Side-chain replacements in a nanobody designed against transcription elongation factor GreAB

The starting design was a 121-residue nanobody, modelled against an acidic and partly aromatic surface of the Bacteroidota transcription elongation factor GreAB. Structures and binding outcomes alike were computed from predicted complexes, not measured. Residues are numbered sequentially along each chain, not by an antibody scheme.

Target sequence: MIDIKKLDEDLTALVKAKIALSKLTYADNDYDKIEEELHDLEDDFQENYGEYLEEALADVHDEFCPDNDVLLPIAYLADEYVVTEDTIDVAPGHGVLVEADDFASSKVTLALAPKPTRIVLQAGNDHKEVVWKAS

Starting nanobody sequence: QVQLQESGGGLVQPGGSLRLSCAASGRIGIILKMSWFRQAPGKEREFVAVAYKTNGLTFYADSVQGRFTVSRDDAKNTVYLQMNSLKPEDTAVYYCAIRVKDDSGNVLDYWGQGTQVTVSA

Modelled complex:
Amino acid sequence: MIDIKKLDEDLTALVKAKIALSKLTYADNDYDKIEEELHDLEDDFQENYGEYLEEALADVHDEFCPDNDVLLPIAYLADEYVVTEDTIDVAPGHGVLVEADDFASSKVTLALAPKPTRIVLQAGNDHKEVVWKAS
Amino acid sequence: QVQLQESGGGLVQPGGSLRLSCAASGRIGIILKMSWFRQAPGKEREFVAVAYKTNGLTFYADSVQGRFTVSRDDAKNTVYLQMNSLKPEDTAVYYCAIRVKDDSGNVLDYWGQGTQVTVSA
């Protein structure tokens, strides 16, 4: 049984750690520490929520991109997020690139985001949709 | 299995409108999406529009955006394509396609036979 609030808290912490690392360089004293903390968070996240999220991702792939392999949930953490006081959104064009044969002229990506825990599909530069939400 | 019946094609003047329908029947399972494609003579088949199960999400090819509207009636397992402001370039055979998840969990695509749309000056 999955605690949805705890999942969302843990995903939020994971995304924030990823953002924090992205602001550092190898020259920063804290880089190695933050990197190791991120890897530990990723491992724990996979252990605790991997089966649940893999099923959600499989359903999304079935609907939108059935020819693409479903990856581990941590692969869907985007390289960049847009953070506000109340939200964390996937940055435009970031996420796992997938092939959707109905979108001949558009790049399509999938990513996980917290607040709330959800899977976000983006098509082209202008289209962003929540295609699954934890419940 | 699944059978698709398309209707609504025909001859229309430039600037006119047509409404295509495609009804799915048989042992359908869960319809994940319903799509329209078209193929003009001498050209490859191209995507036109799609209506997904989730959130009523729709997408359109750039060439038809703003002129065509896709919709689905899930109670009738039917997809529609409302085509407005038709141009000679829209002349093609229009194909309905659906993606389903069957009782065994398999994801399968089915195609209709096509319906001719002709836009003549």
């Amino acid at each position: 049984m999955i605690d949805i609030k705890k999942l969302d808290e843990d995903l939020t912490a994971l995304v924030k750690a990823k953002i924090a690392l992205s602001k550092l360089t190898y020259a920063d004293n804290d880089y190695d520490k933050i990197e190791e903390e991120l890897h530990d968070l990723e491992d724990d996240f996979q252990e605790n929520y991997g089966e649940y999220l893999e099923e959600a991702l499989a359903d999304v792939h079935d609907e939108f991109c059935p020819d693409n392999d479903v990856l581990l949930p941590i692969a869907y953490l985007a390289d960049e997020y847009v953070v506000t006081e109340d939200t964390i959104d996937v940055a435009p064009g970031h996420g796992v690139l997938v092939e959707a044969d109905d979108f001949a002229s558009s790049k399509v990506t999938l990513a996980l985001a917290p607040k709330p825990t959800r899977i976000v599909l983006q098509a082209g530069n202008d289209h962003k949709e929540v295609v699954w939400k934890a419940s | 299995q699944v059978q698709l019946q398309e209707s609504g094609g025909g001859l229309v003047q430039p600037g006119g409108s047509l409404r295509l329908s495609c009804a799915a029947s048989g042992r359908i399972g869960i319809i994940l999406k319903m799509s329209w494609f078209r193929q003009a003579p001498g050209k490859e088949r191209e995507f036109v529009a799609v209506a997904y199960k989730t959130n009523g999400l729709t997408f359109y090819a750039d060439s038809v955006q703003g002129r065509f509207t896709v919709s689905r009636d899930d109670a009738k397992n039917t997809v529609y394509l409302q085509m407005n402001s038709l141009k000679p370039e829209d002349t093609a055979v229009y194909y309905c396609a659906i993606r389903v998840k069957d009782d065994s969990g398999n994801v399968l695509d089915y195609w209709g036979q096509g319906t001719q749309v002709t836009v003549s000056a």

The binder's CDR2 lay across the target's helical Glu63 and Phe64, loop residues Asp102 and Phe103, and strand residues from His127 to Val131. From CDR1, Leu32 rested on the target's Asp62 and Glu63, while Lys33 formed salt bridges with its Asp101 and Asp102. From CDR3, Arg99 paired with the target's Asp101, and Lys101 with its Asp59 and Asp62. Each trial was made on, and compared with, the best design so far, called the template.

In the first trial, introducing Ser35 to Asn, Tyr52 to Pro and Thr58 to Ser greatly decreased predicted affinity. In CDR2, Tyr52 had packed against the target's Glu63 and Phe64 and hydrogen-bonded to Asp102, whereas proline only grazed the helix. Asn35 gained a hydrogen bond to the target's Asp102, position 58 stayed out of contact, and the binder shifted. Losing the ring was a plausible cause, though not an isolated one.

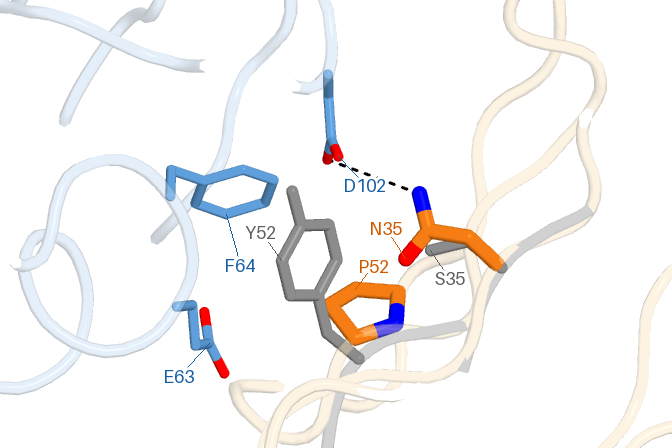
Tyr52 to Pro and Ser35 to Asn near target Glu63, Phe64 and Asp102, with the old binder laid onto the new pose (old side chains gray, new ones orange, target residues blue). Only one of the repeated predictions is pictured each time, with dashes for its possible hydrogen bonds; the discussion ignores those that don't recur across predictions.

With Leu32 to Asn, the modelled association deteriorated. Asparagine still packed on the target's Glu63, but exchanged packing on Asp62 for a hydrogen bond to its backbone. The polar bond apparently did not repay the loss of leucine's nonpolar surface.

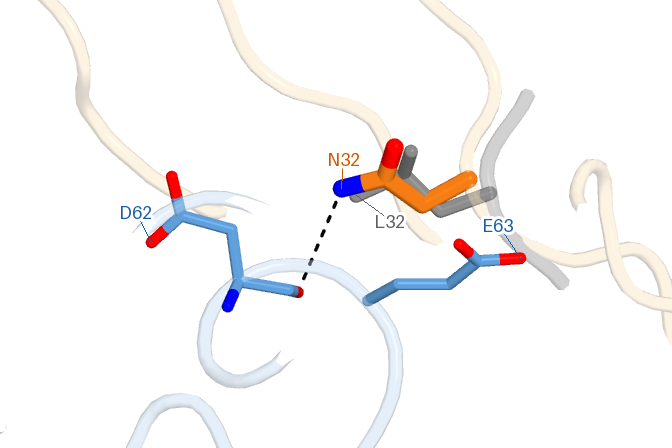
Leu32 to Asn beside target Asp62 and Glu63.

For Thr54 to Arg, Arg99 to Leu and Lys101 to His together, predicted binding was much lower. No reliable placement of the binder emerged. Thr54 had hydrogen-bonded to the target's Glu63 and packed on Val131, and the two CDR3 residues had supplied salt bridges. Crowding at position 54 or lost charge pairing in CDR3 could each have contributed.

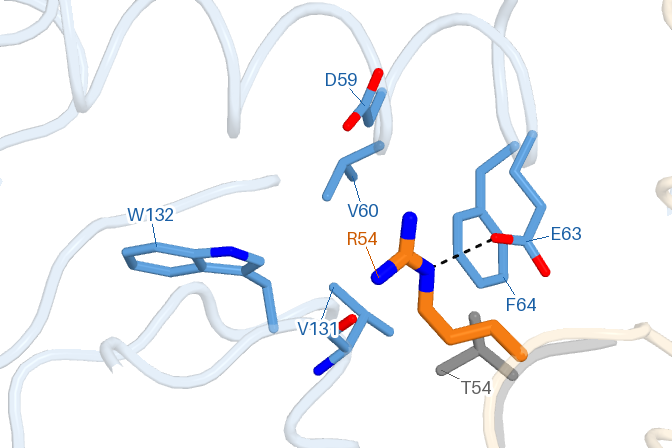
Thr54 to Arg among target Asp59, Val60, Glu63, Phe64, Val131 and Trp132.

The next trial evaluated Ser35 to Leu, Tyr52 to Asp and Asn55 to Gln, and the result was predicted to bind far more loosely than the template. Its position on the target was uncertain. Aspartate would bring negative charge near the target's Glu63 and Asp102, and the longer glutamine might miss Asn55's hydrogen bond to the Val130 backbone, but neither effect was tested alone.

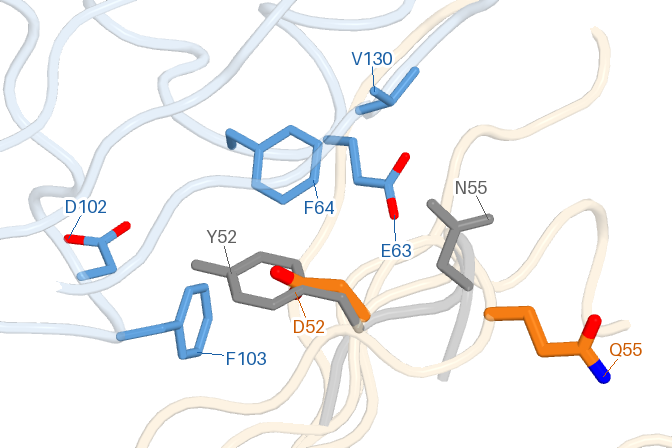
Tyr52 to Asp and Asn55 to Gln with target Glu63, Phe64, Asp102, Phe103 and Val130.

Introducing Tyr52 to Val alone decreased predicted affinity. Valine kept the packing on the target's Phe64 but not the contacts with Glu63 and Asp102. Despite new contacts elsewhere, the binder's Lys53 and Asn55 lost their hydrogen bonds to Glu63 and Val130 of the target. A short side chain seemed unable to span this site.

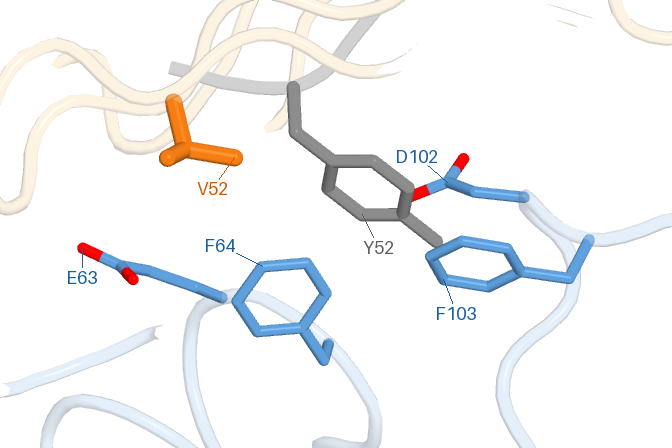
Tyr52 to Val with target Glu63, Phe64, Asp102 and Phe103.

With Tyr52 to Phe, the modelled association improved. Removing the hydroxyl ended the hydrogen bond to the target's Asp102, but the ring now packed against Asp102 and Phe103 as well as Glu63 and Phe64. The gain came even though the binder's Arg99 lost its salt bridge to Asp101, suggesting that the ring's fit mattered more than the hydroxyl. This design became the template.

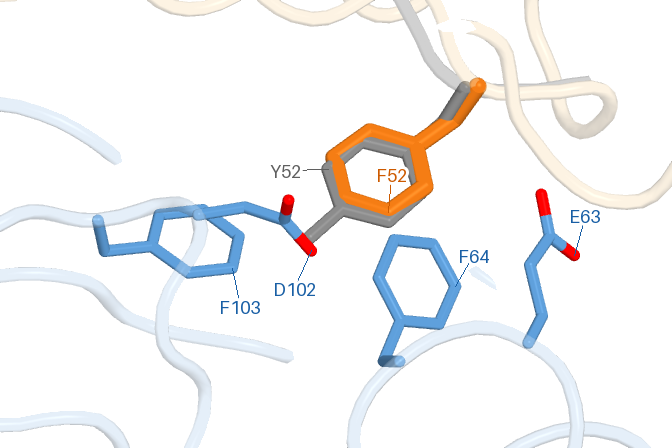
Tyr52 to Phe with target Glu63, Phe64, Asp102 and Phe103.

For Leu32 to Met, predicted binding was lower. Methionine lay against the target's Asp62 and Glu63 just as leucine had, so the contacts did not explain the decline. Taken with the asparagine result, it hinted at a preference for leucine's branched, nonpolar shape.

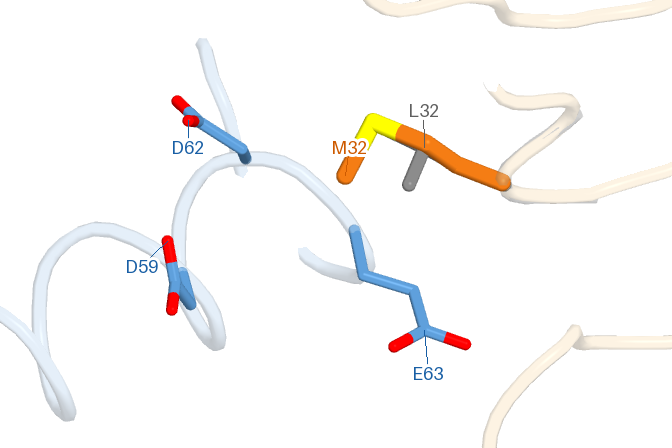
Leu32 to Met beside target Asp59, Asp62 and Glu63.

Phe59 to Met, in CDR2, gave a binder predicted to be about as tight as the template. Both side chains packed on the target's Phe103 and His127, so a flexible hydrophobic chain could apparently stand in for the ring. The template kept Phe59.

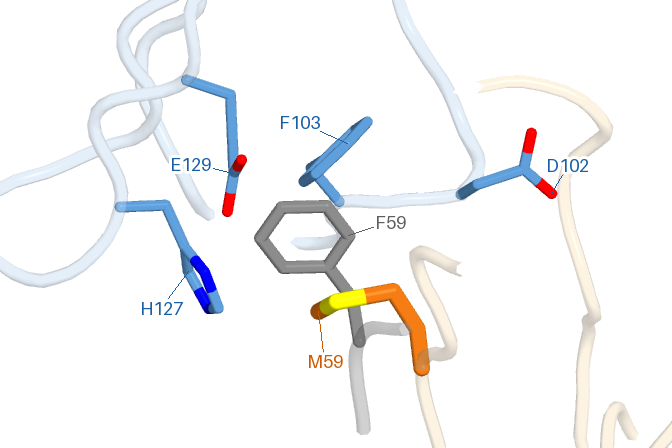
Phe59 to Met with target Asp102, Phe103, His127 and Glu129.

Introducing Leu108 to Gln left predicted affinity essentially unchanged. Neither residue at this CDR3 position made a lasting contact with the target, which probably explained the indifference to polarity. The replacement was not carried forward.

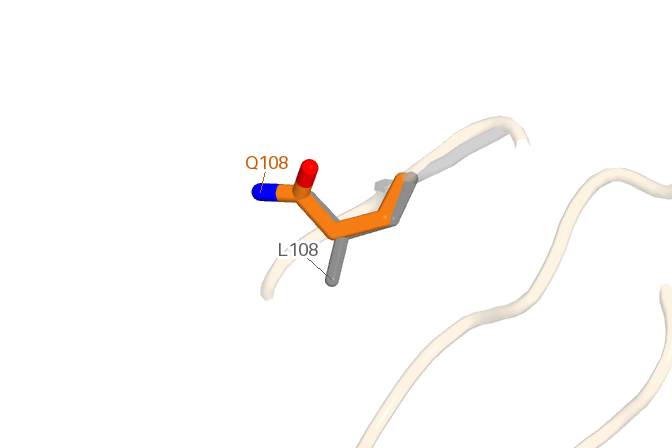
Leu108 to Gln, with no target residue close enough to be drawn.

With Thr54 to Ile, the modelled association deteriorated sharply. Isoleucine kept the backbone hydrogen bond to the target's Glu63 and the template's packing on Phe64 and Val131, and it added packing on Val60 and Glu63. It could not, however, make threonine's side-chain hydrogen bond to Glu63. The extra hydrophobic contact seemed a poor exchange for a small hydroxyl group that satisfied this carboxylate.

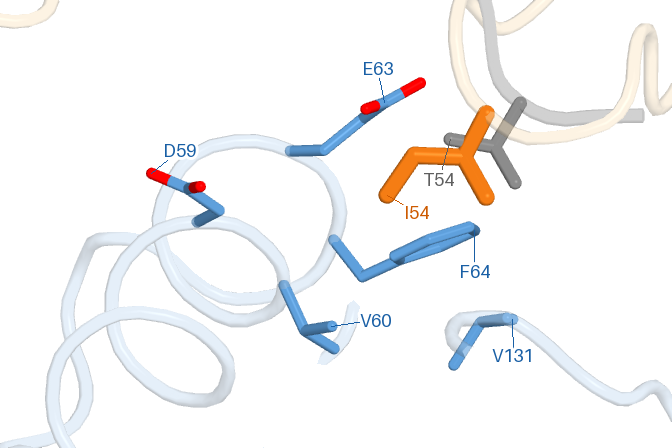
Thr54 to Ile among target Asp59, Val60, Glu63, Phe64 and Val131.

For Phe59 to Leu, predicted binding was higher. Leucine retained the packing on the target's Phe103 and His127 and also reached Asp102, although the binder's Phe52 lost touch with Phe103. Since methionine had brought no gain, the benefit probably came from a particular fit and not simply from removing the ring. Leu59 joined Phe52 in the template.

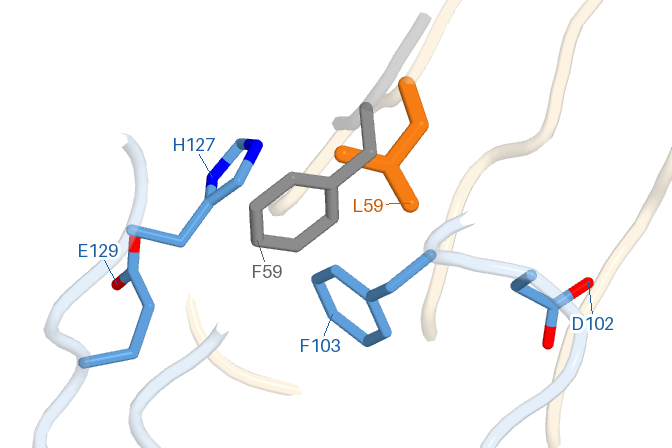
Phe59 to Leu with target Asp102, Phe103, His127 and Glu129.

The combination of Phe52 to Thr, Leu59 to Phe and Leu108 to Phe gave a far looser predicted binder than the template. Thr52 only brushed the target's Glu63 and Phe64, and the binder moved, so that Phe59 left Asp102, Phe103 and His127 for Phe64, Glu129 and Val131. Position 108 remained out of contact. The result agreed with a need for a ring at position 52, but could not be assigned to that replacement alone.

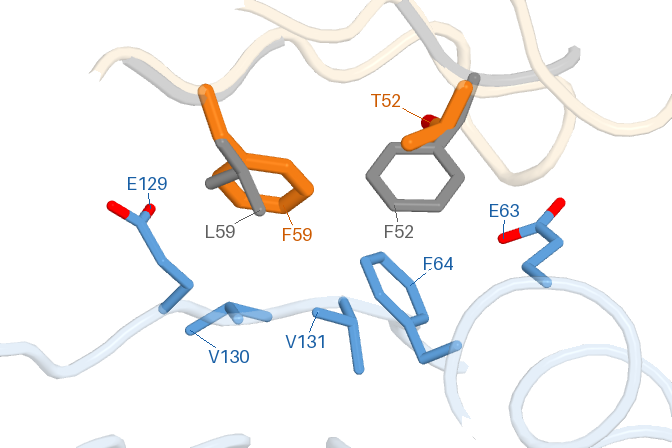
Leu59 to Phe and Phe52 to Thr near target Glu63, Phe64, Glu129, Val130 and Val131, with the old binder laid onto the new pose.

Introducing Lys53 to Ser, Thr54 to Pro and Lys101 to Gly greatly decreased predicted affinity. The complex could not be modelled with confidence. The backbones of Lys53 and Thr54 had both hydrogen-bonded to the target's Glu63, and proline has neither a backbone amide hydrogen nor a hydroxyl to offer. Glycine, meanwhile, removed the charge that paired with the target's Asp59 and Asp62. Either loss might have been responsible.

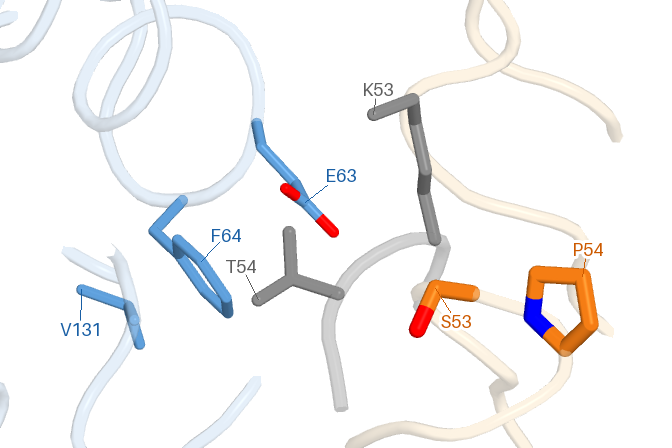
Thr54 to Pro and Lys53 to Ser near target Glu63, Phe64 and Val131, with the variant laid onto the earlier design's pose.

With Lys33 to Ala, the modelled association held about level. Alanine gave up lysine's packing and salt bridge with the target's Asp102. Other contacts rearranged, with the binder's framework residue Phe47 settling on Asp102 and Phe52 regaining Phe103, which may have offset the loss. The template was left as it was.

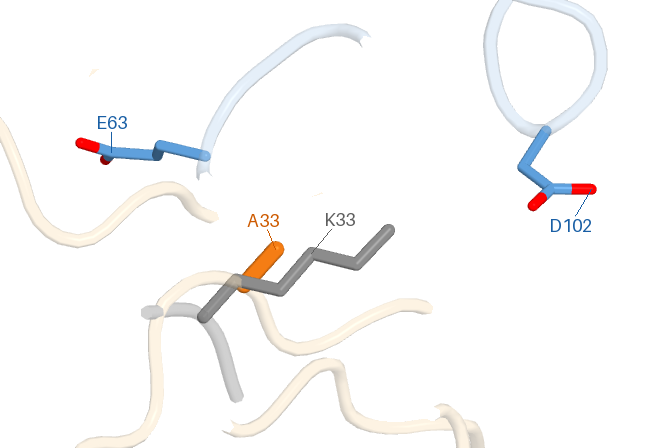
Lys33 to Ala beside target Glu63 and Asp102.

For Ile30 to Thr, Lys33 to Ala and Leu59 to Trp together, predicted binding was higher. Trp59 kept leucine's packing on the target's Phe103 and His127, left Asp102, extended to Ser106 and Ala123, and hydrogen-bonded to the Phe103 backbone. The binder's Phe47 also came to rest on the target's Asp102 and Ala104. Because position 30 made no lasting contact and Ala33 alone had been neutral, the broad indole with its hydrogen-bond donor was the likeliest contributor, although it was not tested separately. All three replacements entered the template.

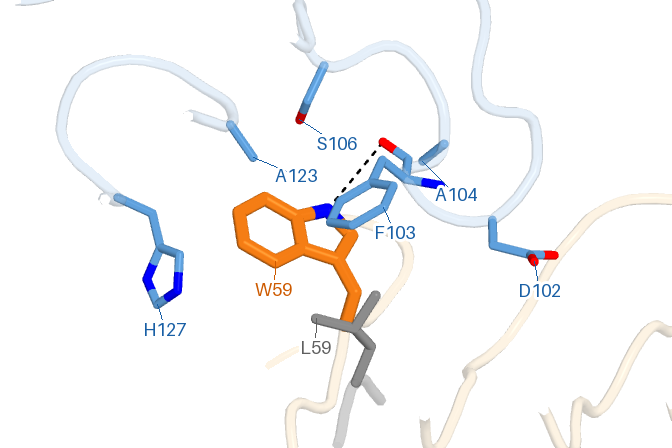
Leu59 to Trp among target Asp102, Phe103, Ala104, Ser106, Ala123 and His127.

When Arg99 to Tyr was evaluated, the result was predicted to bind far more loosely than the template. No dependable binding position was found. Arg99 had hydrogen-bonded to the backbone of the target's Glu63, packed on Pro66 and, in this template, formed a salt bridge with Asp102. A rigid, neutral ring presumably could not replace a long cationic side chain linking helix and loop.

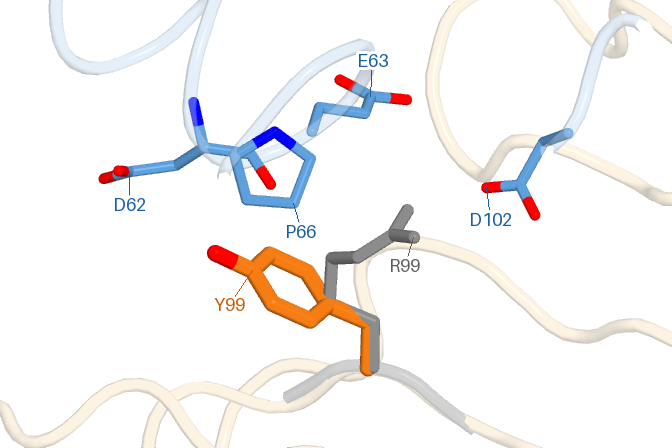
Arg99 to Tyr near target Asp62, Glu63, Pro66 and Asp102, with the variant laid onto the earlier design's pose.

The best design overall differed from the start by Ile30 to Thr, Lys33 to Ala, Tyr52 to Phe and Phe59 to Trp. Its interface was modelled with confidence, and its predicted binding was far better than that of the starting nanobody.

Final nanobody sequence: QVQLQESGGGLVQPGGSLRLSCAASGRIGTILAMSWFRQAPGKEREFVAVAFKTNGLTWYADSVQGRFTVSRDDAKNTVYLQMNSLKPEDTAVYYCAIRVKDDSGNVLDYWGQGTQVTVSA

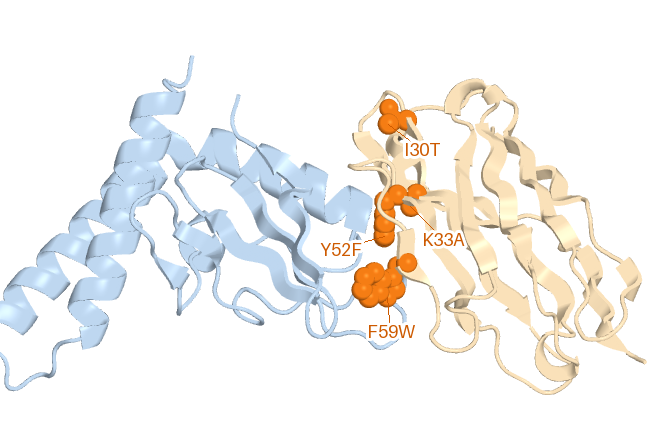
The whole final complex, with the target pale blue, the binder pale orange and side chains that differ from the start as orange spheres.

Against this target, the predictions favored an interface built around CDR2. Binder position 52 did best with a phenylalanine ring between the target's Glu63, Phe64, Asp102 and Phe103, and position 54 with a threonine hydrogen-bonded to Glu63. Position 59 accepted several hydrophobic side chains against the target's Phe103 and His127, with leucine improving on phenylalanine and tryptophan present in the best design. Outside CDR2, the predictions favored Leu32 against the target's helix and Arg99 beside its acidic loop. Lys101 also appeared worth keeping for its salt bridges to the target's Asp59 and Asp62, though it was never replaced alone, whereas Lys33 was dispensable and position 108 tolerated glutamine. The changes the predictions disfavored were small or nonaromatic residues at 52, loss of the hydroxyl at 54, asparagine or methionine at 32, and uncharged residues at 99.